Client: The target is a bacterial HigA family addiction module antidote protein.

Target sequence: MKKQFKNTYEPNSISPPGNTLAELLEEIGMSQKDFAKRCELPEKTINEVIEAKFSISPEIALQFQRVLGTPAEFWNSREFRYREYLACKKENEMLQKEKNCKK

Starting nanobody: QVQLVESGGGLVQAGGSLRLSCAASGFRPFFYEMAWYRQAPGKEREWVAAIDPFLDRTRYADSVKGRFTISRDNAKNTVYLQMNSLKPEDTAVYYCNVGRGFRLLPPEDYWGQGTQVTVSA

Co-folded model of the target and the binder:
Amino acid sequence: MKKQFKNTYEPNSISPPGNTLAELLEEIGMSQKDFAKRCELPEKTINEVIEAKFSISPEIALQFQRVLGTPAEFWNSREFRYREYLACKKENEMLQKEKNCKK
Amino acid sequence: QVQLVESGGGLVQAGGSLRLSCAASGFRPFFYEMAWYRQAPGKEREWVAAIDPFLDRTRYADSVKGRFTISRDNAKNTVYLQMNSLKPEDTAVYYCNVGRGFRLLPPEDYWGQGTQVTVSA
């Protein structure tokens, strides 16, 4: 089956950190439910982080570090860069111009 | 199934350069400490370089610091060792190693088959 092509192209988009979390959980074979339990967070919160509907706070980054061993610095910096990218896109839309947003 | 395959070795004159590749399958190298080791004939295997998971911090043995660079390309699941200013003392079989991942992964080390680097005087 051939891949369906979209006409939309977003050359300077930045992936949310939730994509990395989803890949990591897949790598270790842990469900979102089990991960949420270990983090002492609602499963909905983990789902929304993965779907980029909920921000990774510094406190959540520390919970991820405690449970997974992943550096909190990694989560904090990736979340900041993603949010900075989103803010740049929103500003460009409000000013009706197109600008490369810094990665 | 974890597998590591090294390539890029060969014969080169002193002062020359080579780039070694380590193709990984069965895991994502980004989540693991990846390392290069080498073993010269009649010697014990020695550590050469490592790259940390997530933050990509690199470390080098004193004997190669400033001449060798470890890196990785996560899209290709490949780890590299760029070797510059090669010396006859760098002659060895070079091995790629996946060490400890983050906390929840098995502690078992895996090694590739090795690739020969020979540096002529």

Consultant: The structures and binding effects are all predicted rather than measured, so they may be mistaken.

Client: Numbering each chain sequentially, the first mutant of the binder is Phe30→Arg + Glu33→Asp + Asp56→Gly + Pro107→Gly. What happens?

Consultant: Of these, only Phe30 has a steady partner, the target's Phe74. The mutant is predicted to weaken binding greatly, and no reliable pose emerges. Losing the aromatic pairing may matter, but the other replacements could contribute. The starting design remains the baseline.

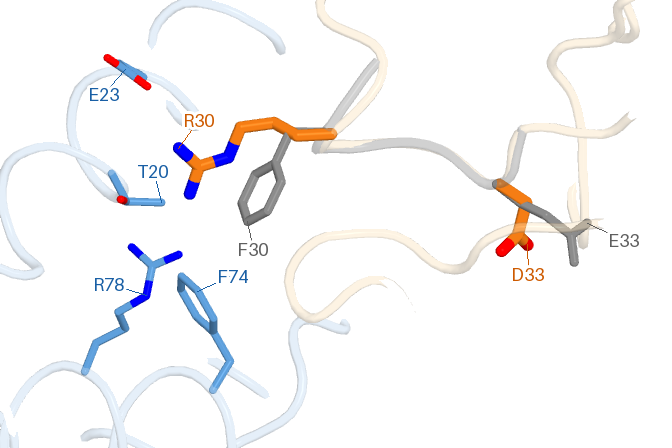
Phe30→Arg + Glu33→Asp laid onto the earlier pose, with old side chains gray, new ones orange, and target residues including Glu23, Phe74 and Arg78 blue. Only one of the repeated predictions is pictured each time, with dashes for its possible hydrogen bonds; the text goes by what most predictions agree on, which may be fewer bonds.

Client: What about Phe31→Asn + Leu55→His?

Consultant: Phe31 lies against the target's Thr20, Glu23, Leu24 and Glu27, and Leu55 against its Pro71, Glu73 and Phe74. This is expected to be a far weaker binder. It cannot be placed with confidence, perhaps because polar side chains cover these patches poorly.

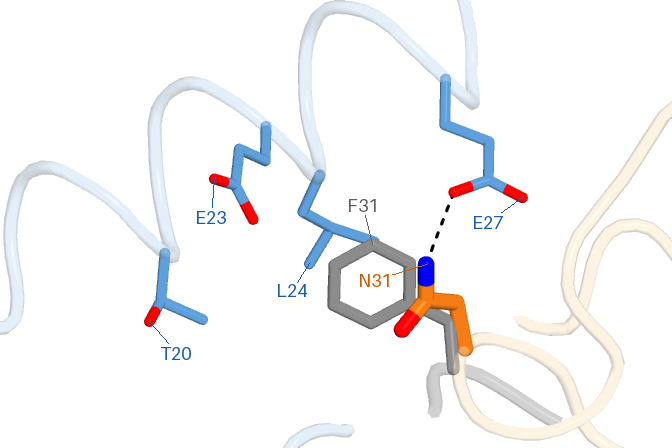
Phe31→Asn beside target Thr20, Glu23, Leu24 and Glu27.

Client: And Phe102→Gln + Leu104→Tyr, in the CDR3 loop?

Consultant: Phe102 rests on the target's Leu24 and Leu68, while Leu104 only grazes its Ile28, Met30, Val67 and Leu68. The pair is predicted to strengthen binding and becomes the baseline. Gln102 holds no steady contact, but Tyr104 meets target Ile28 and hydrogen-bonds to the backbone of Leu68. That new anchor plausibly outweighs the lost packing.

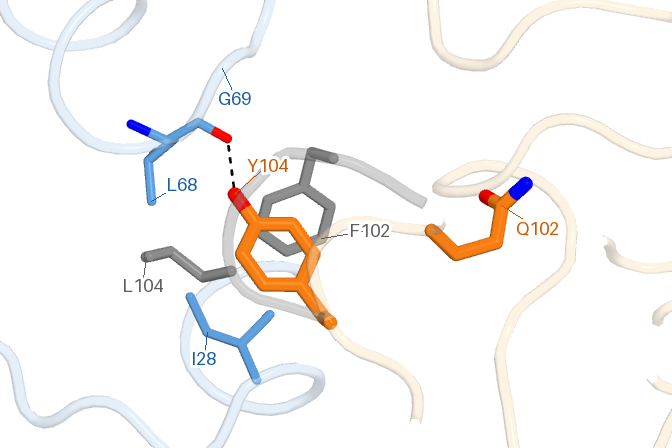
Leu104→Tyr + Phe102→Gln near target Ile28, Leu68 and Gly69, with the old binder laid onto the new pose.

Client: How does Glu33→Thr + Leu105→Val fare?

Consultant: In this baseline, neither residue touches the target consistently. The modelled interface improves, and both replacements are kept. Thr33 stays out of contact, while Val105 takes over target Ile28 from Tyr104, which now lies against target Arg38 and hydrogen-bonds to the backbone of Val67. The shorter valine may let the loop settle more snugly.

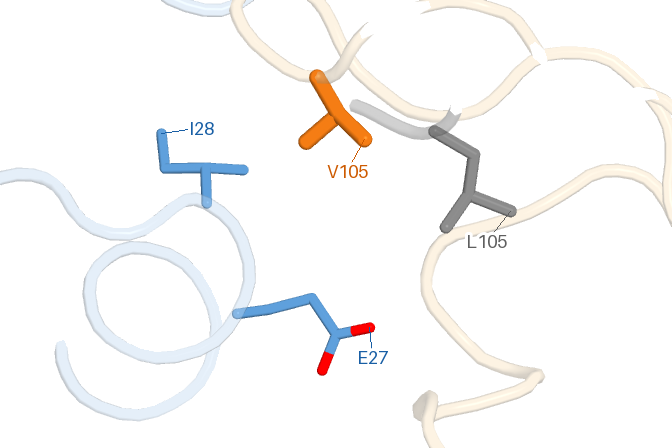
Leu105→Val near target Glu27 and Ile28, with the old binder superimposed on the new pose.

Client: What does Phe31→Tyr + Leu55→Asn do?

Consultant: Phe31 covers the target helix from Thr20 to Glu27, and Leu55 meets target Pro71, Glu73 and Phe74. The combination is predicted to impair binding severely, leaving no dependable pose. The added hydroxyl may fit badly, or asparagine may be too polar to stand in for leucine; the effects cannot be separated.

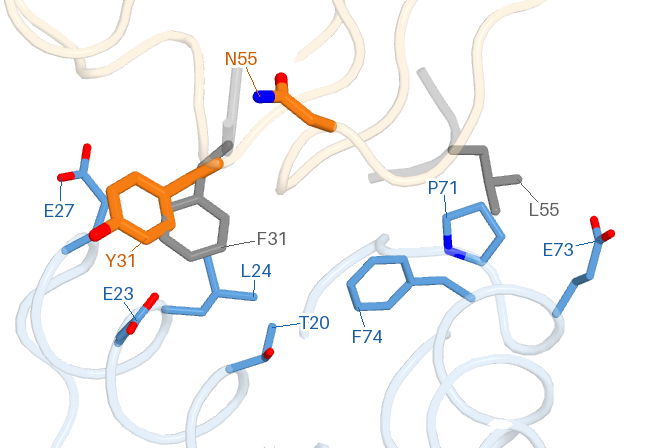
Phe31→Tyr + Leu55→Asn with target residues including Leu24, Glu27, Pro71 and Phe74.

Client: Suppose the replacements are Phe54→Leu + Tyr104→Phe.

Consultant: Phe54 spans the target's Leu24, Thr70, Pro71 and Phe74. Tyr104 touches its Met30, Arg38 and Val67, with a hydrogen bond to the Val67 backbone. The modelled interface deteriorates sharply. Leu54 reaches only Thr70 and Phe74, and Phe104, lacking the hydroxyl, sits on target Ile28, Val67 and Leu68 without that bond. The binder's Val105 also loses target Ile28, and its Arg28 stops packing against Glu23. Reduced coverage and a rearranged CDR3 could both be responsible.

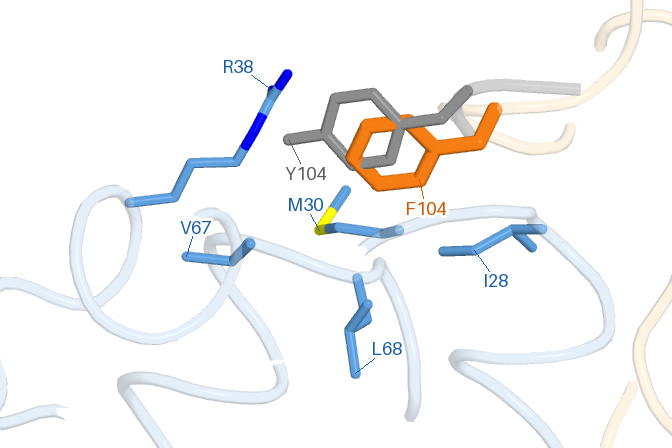
Tyr104→Phe among target Ile28, Met30, Arg38, Val67 and Leu68.

Client: What comes of Pro29→Ile + Gln102→Tyr?

Consultant: Pro29 has no regular partner, and Gln102 by now leans on target Leu24. This mutant is expected to be a stronger binder and becomes the baseline. Tyr102 covers both Leu24 and Ile28 of the target, although Phe31 loses target Thr20 and Tyr104 loses its bond to Val67. A broad ring probably suits those aliphatic side chains. Ile29 makes no steady contact, so any contribution from it is likely indirect.

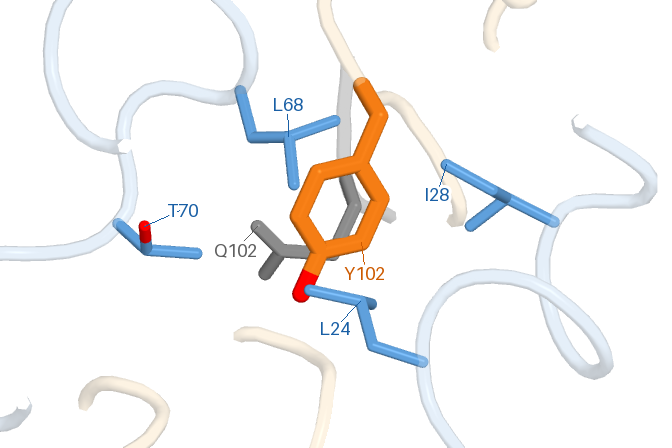
Gln102→Tyr beside target Leu24, Ile28, Leu68 and Thr70.

Client: And Asp56→Gly + Gly101→Ser?

Consultant: Neither original residue engages the target steadily. The pair is predicted to be harmful and is dropped. Ser101 just brushes target Leu68, and the binder's Arg28 loses its packing against Glu27. The contacts explain little here, though adding or removing glycine can alter loop flexibility.

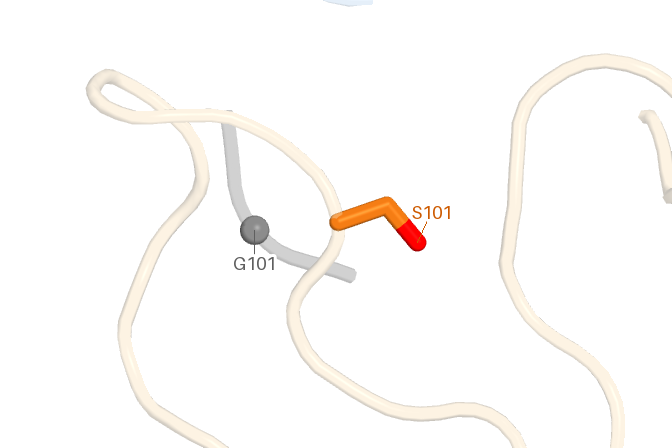
Gly101→Ser, with the old binder laid onto the new pose and no target residue near enough to draw.

Client: What is the prediction for Phe30→Gln + Tyr104→Asp?

Consultant: The binder's Phe30 touches target Phe74, and its Tyr104 touches target Met30 and Arg38. These replacements are predicted to weaken binding greatly. The pose moves: Gln30 hydrogen-bonds to target Glu23, Asp104 finds no lasting partner, and the binder's Tyr32 stops packing against Glu27. A new polar bond seems poor compensation for the lost rings.

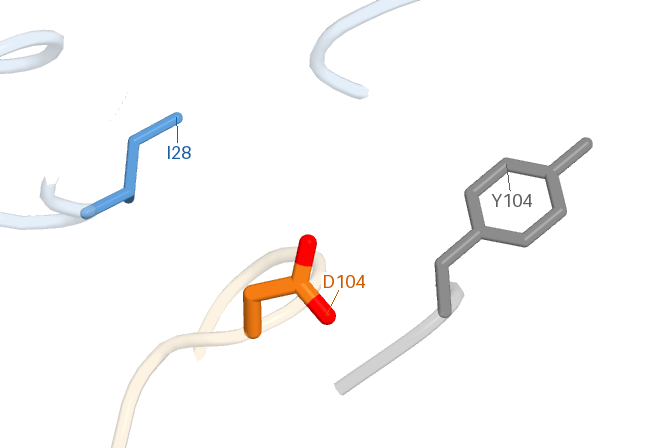
Tyr104→Asp near target Ile28, with the old binder placed on the new pose.

Client: How about Arg28→Lys + Phe31→Asn?

Consultant: The binder's Arg28 lies along target Glu23 and Glu27, hydrogen-bonding with both and forming a salt bridge to Glu27. Phe31 covers the same residues and Leu24. A far weaker binder is expected, with no trustworthy pose. Lysine keeps the charge but lacks arginine's flat, branched hydrogen-bonding group, and asparagine offers little nonpolar surface. Either could loosen the hold on this helix.

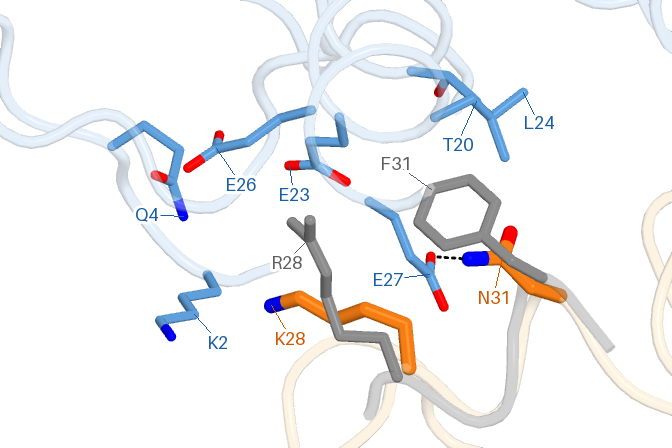
Phe31→Asn + Arg28→Lys with target residues including Glu23, Leu24, Glu26 and Glu27.

Client: What happens with Gly101→Ser + Arg103→Pro + Pro107→Ser + Asp109→Thr?

Consultant: Only Arg103 has a steady contact, a hydrogen bond to the backbone of target Arg66. The set is predicted to improve binding, and all of it enters the baseline. Pro103 rests on target Leu68, while the others have no stable partners. Proline may stiffen the loop while adding nonpolar contact, but no mutant isolates it. Gly101→Ser also appears in an earlier, rejected mutant, so its own effect is unclear.

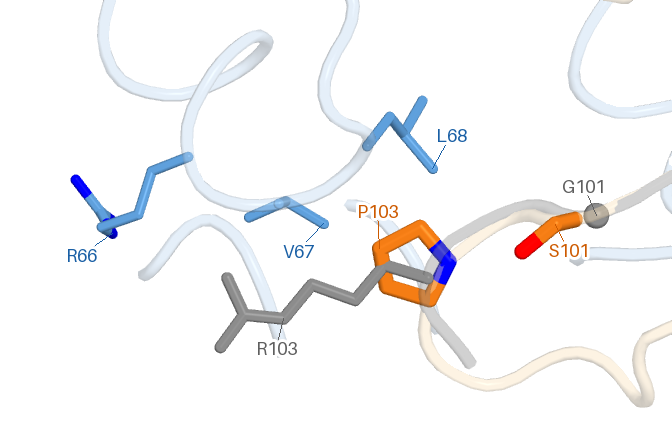
Arg103→Pro + Gly101→Ser near target Arg66, Val67 and Leu68.

Client: And Tyr32→Phe + Arg57→Lys + Pro103→Asp + Tyr104→Phe?

Consultant: Tyr32 touches and hydrogen-bonds to target Glu27, and Arg57 forms a salt bridge with target Glu73. Pro103 meets the target's Leu68, and Tyr104 its Met30 and Arg38. The mutant is predicted to be very harmful and has no convincing pose. Removing the Tyr32 hydroxyl and putting a charge beside Leu68 are both plausible causes, among several.

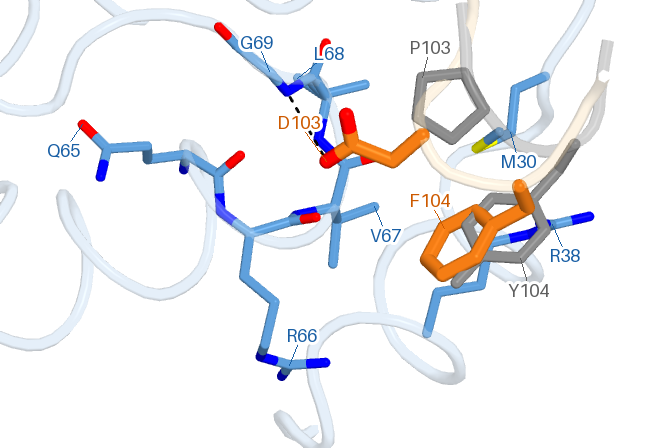
Tyr104→Phe + Pro103→Asp with target residues including Met30, Arg38, Val67 and Leu68.

Client: What of Phe31→Lys + Phe54→Asn?

Consultant: Phe31 sits on the target's Glu23, Leu24 and Glu27, and Phe54 on its Thr70, Pro71 and Phe74. This is predicted to impair binding heavily, and the binder cannot be positioned reliably. Lysine might look suited to the glutamates, but any attraction apparently fails to make up for losing both aromatic rings.

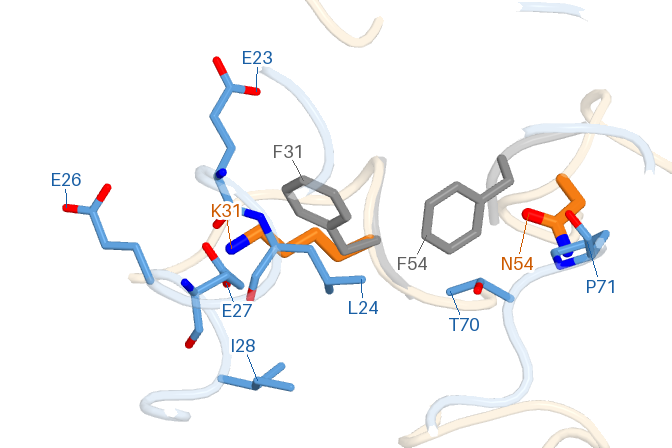
Phe31→Lys + Phe54→Asn laid onto the earlier pose, near target Glu23, Leu24, Glu27, Thr70 and Pro71.

Client: How does Phe31→Trp + Tyr32→Arg compare?

Consultant: Both residues contact target Glu27, Tyr32 with a hydrogen bond, and Phe31 also reaches Glu23 and Leu24. The modelled interface deteriorates greatly. Trp31 keeps the same partners, but Arg32 forms no steady contact despite its charge, and the pose shifts. The binder's Arg28 loses packing with Glu23 and its backbone bond to Glu27, while Tyr104 leaves target Met30. The bulkier ring or the missing tyrosine may unseat the binder.

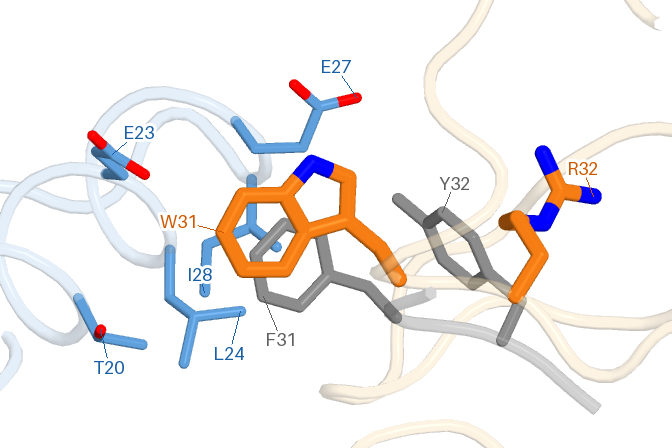
Phe31→Trp + Tyr32→Arg beside target Glu23, Leu24, Glu27 and Ile28.

Client: What about Phe27→Lys + Tyr102→Val?

Consultant: The binder's Phe27 only skims target Glu27, while Tyr102 covers target Leu24 and Ile28. This is expected to be a weaker binder. Lys27 remains marginal, and Val102 keeps Ile28 but trades Leu24 for Leu68. Pro103 slides from target Leu68 to Gly69, while Phe31 and Phe54 regain target Thr20 and Leu24 respectively. Even with those gains, valine may fill the space less well than a ring.

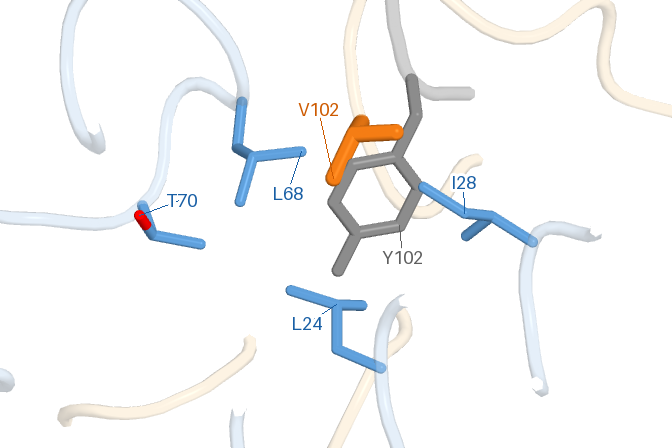
Tyr102→Val among target Leu24, Ile28, Leu68 and Thr70.

Client: And Phe27→Tyr + Tyr104→Thr?

Consultant: Phe27 again has just a glancing contact with target Glu27, and Tyr104 lies on target Met30 and Arg38. The pair is predicted to weaken binding. Tyr27 stays peripheral. Thr104 keeps Met30 and hydrogen-bonds to the backbone of target Ile28, but misses Arg38, and Pro103 moves from target Leu68 to Met30. Threonine's shorter reach is a likely cost.

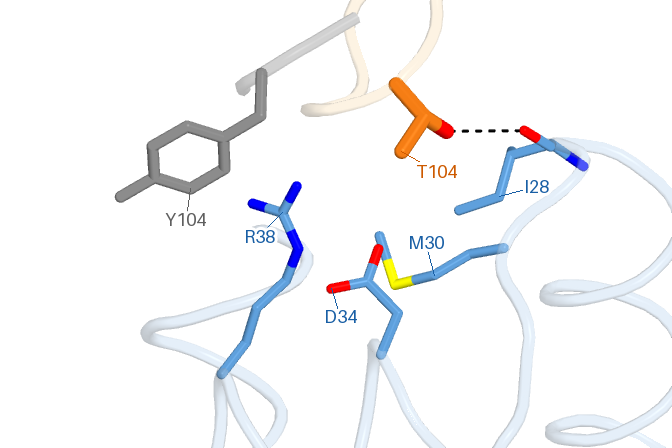
Tyr104→Thr near target Ile28, Met30, Asp34 and Arg38, with the old binder laid onto the new pose.

Client: What does Tyr32→Leu + Tyr102→Phe give?

Consultant: Tyr32 presses against target Glu27 and hydrogen-bonds to it, and Tyr102 sits over target Leu24 and Ile28. The mutant is predicted to be highly harmful, with no credible pose. Leucine's side chain cannot supply the bond to Glu27, which is a reasonable suspect, though the Tyr102 hydroxyl may matter too.

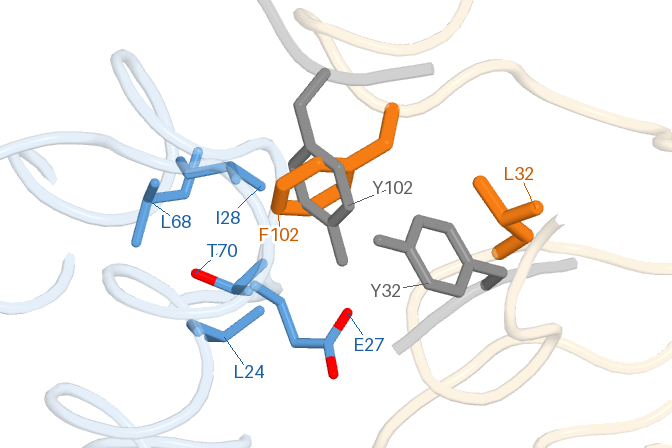
Tyr102→Phe + Tyr32→Leu with target residues including Leu24, Glu27 and Ile28.

Client: Which design is best overall?

Consultant: It is the baseline carrying Pro29→Ile + Glu33→Thr + Gly101→Ser + Phe102→Tyr + Arg103→Pro + Leu104→Tyr + Leu105→Val + Pro107→Ser + Asp109→Thr. It is expected to be a far stronger binder than the start, and its interface is modelled with confidence.

Final sequence: QVQLVESGGGLVQAGGSLRLSCAASGFRIFFYTMAWYRQAPGKEREWVAAIDPFLDRTRYADSVKGRFTISRDNAKNTVYLQMNSLKPEDTAVYYCNVGRSYPYVPSETYWGQGTQVTVSA

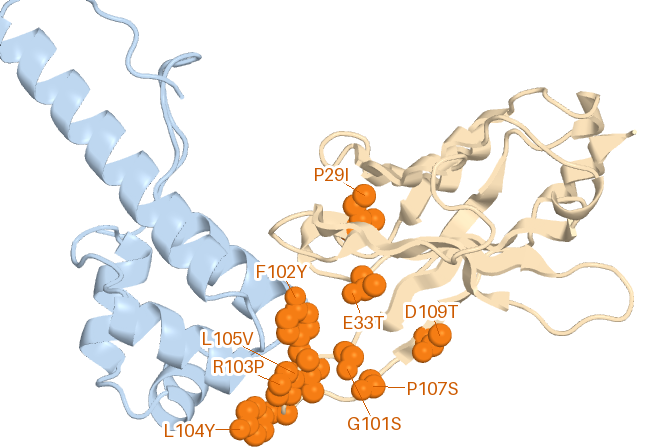
The whole final complex, with the target pale blue, the binder pale orange, and side chains that differ from the start as orange spheres.

Client: So what does this target want from a binder?

Consultant: The predictions favor aromatic and other nonpolar side chains over the target's hydrophobic surface, with well-placed partners for its glutamates. In CDR1, that means Arg28 for a salt bridge and Tyr32 for a hydrogen bond to target Glu27, with Phe31 across target Glu23, Leu24 and Glu27. The binder's Phe30, Phe54 and Leu55 gather around target Phe74, and its Arg57 pairs with target Glu73.

Every predicted gain includes a replacement in CDR3. The favored loop puts Tyr102 on target Leu24 and Ile28, Pro103 on target Leu68, Tyr104 on target Met30 and Arg38, and a compact Val105 on target Ile28.

The predictions disfavor mutants that swap the contacting rings of CDR1 and CDR2 for smaller or charged side chains, or that replace Tyr104 with Phe, Thr or Asp. Adding positive charge near the glutamates at the expense of a ring is disfavored too. Because the replacements always come in groups, these preferences are firmer for combinations than for any single residue.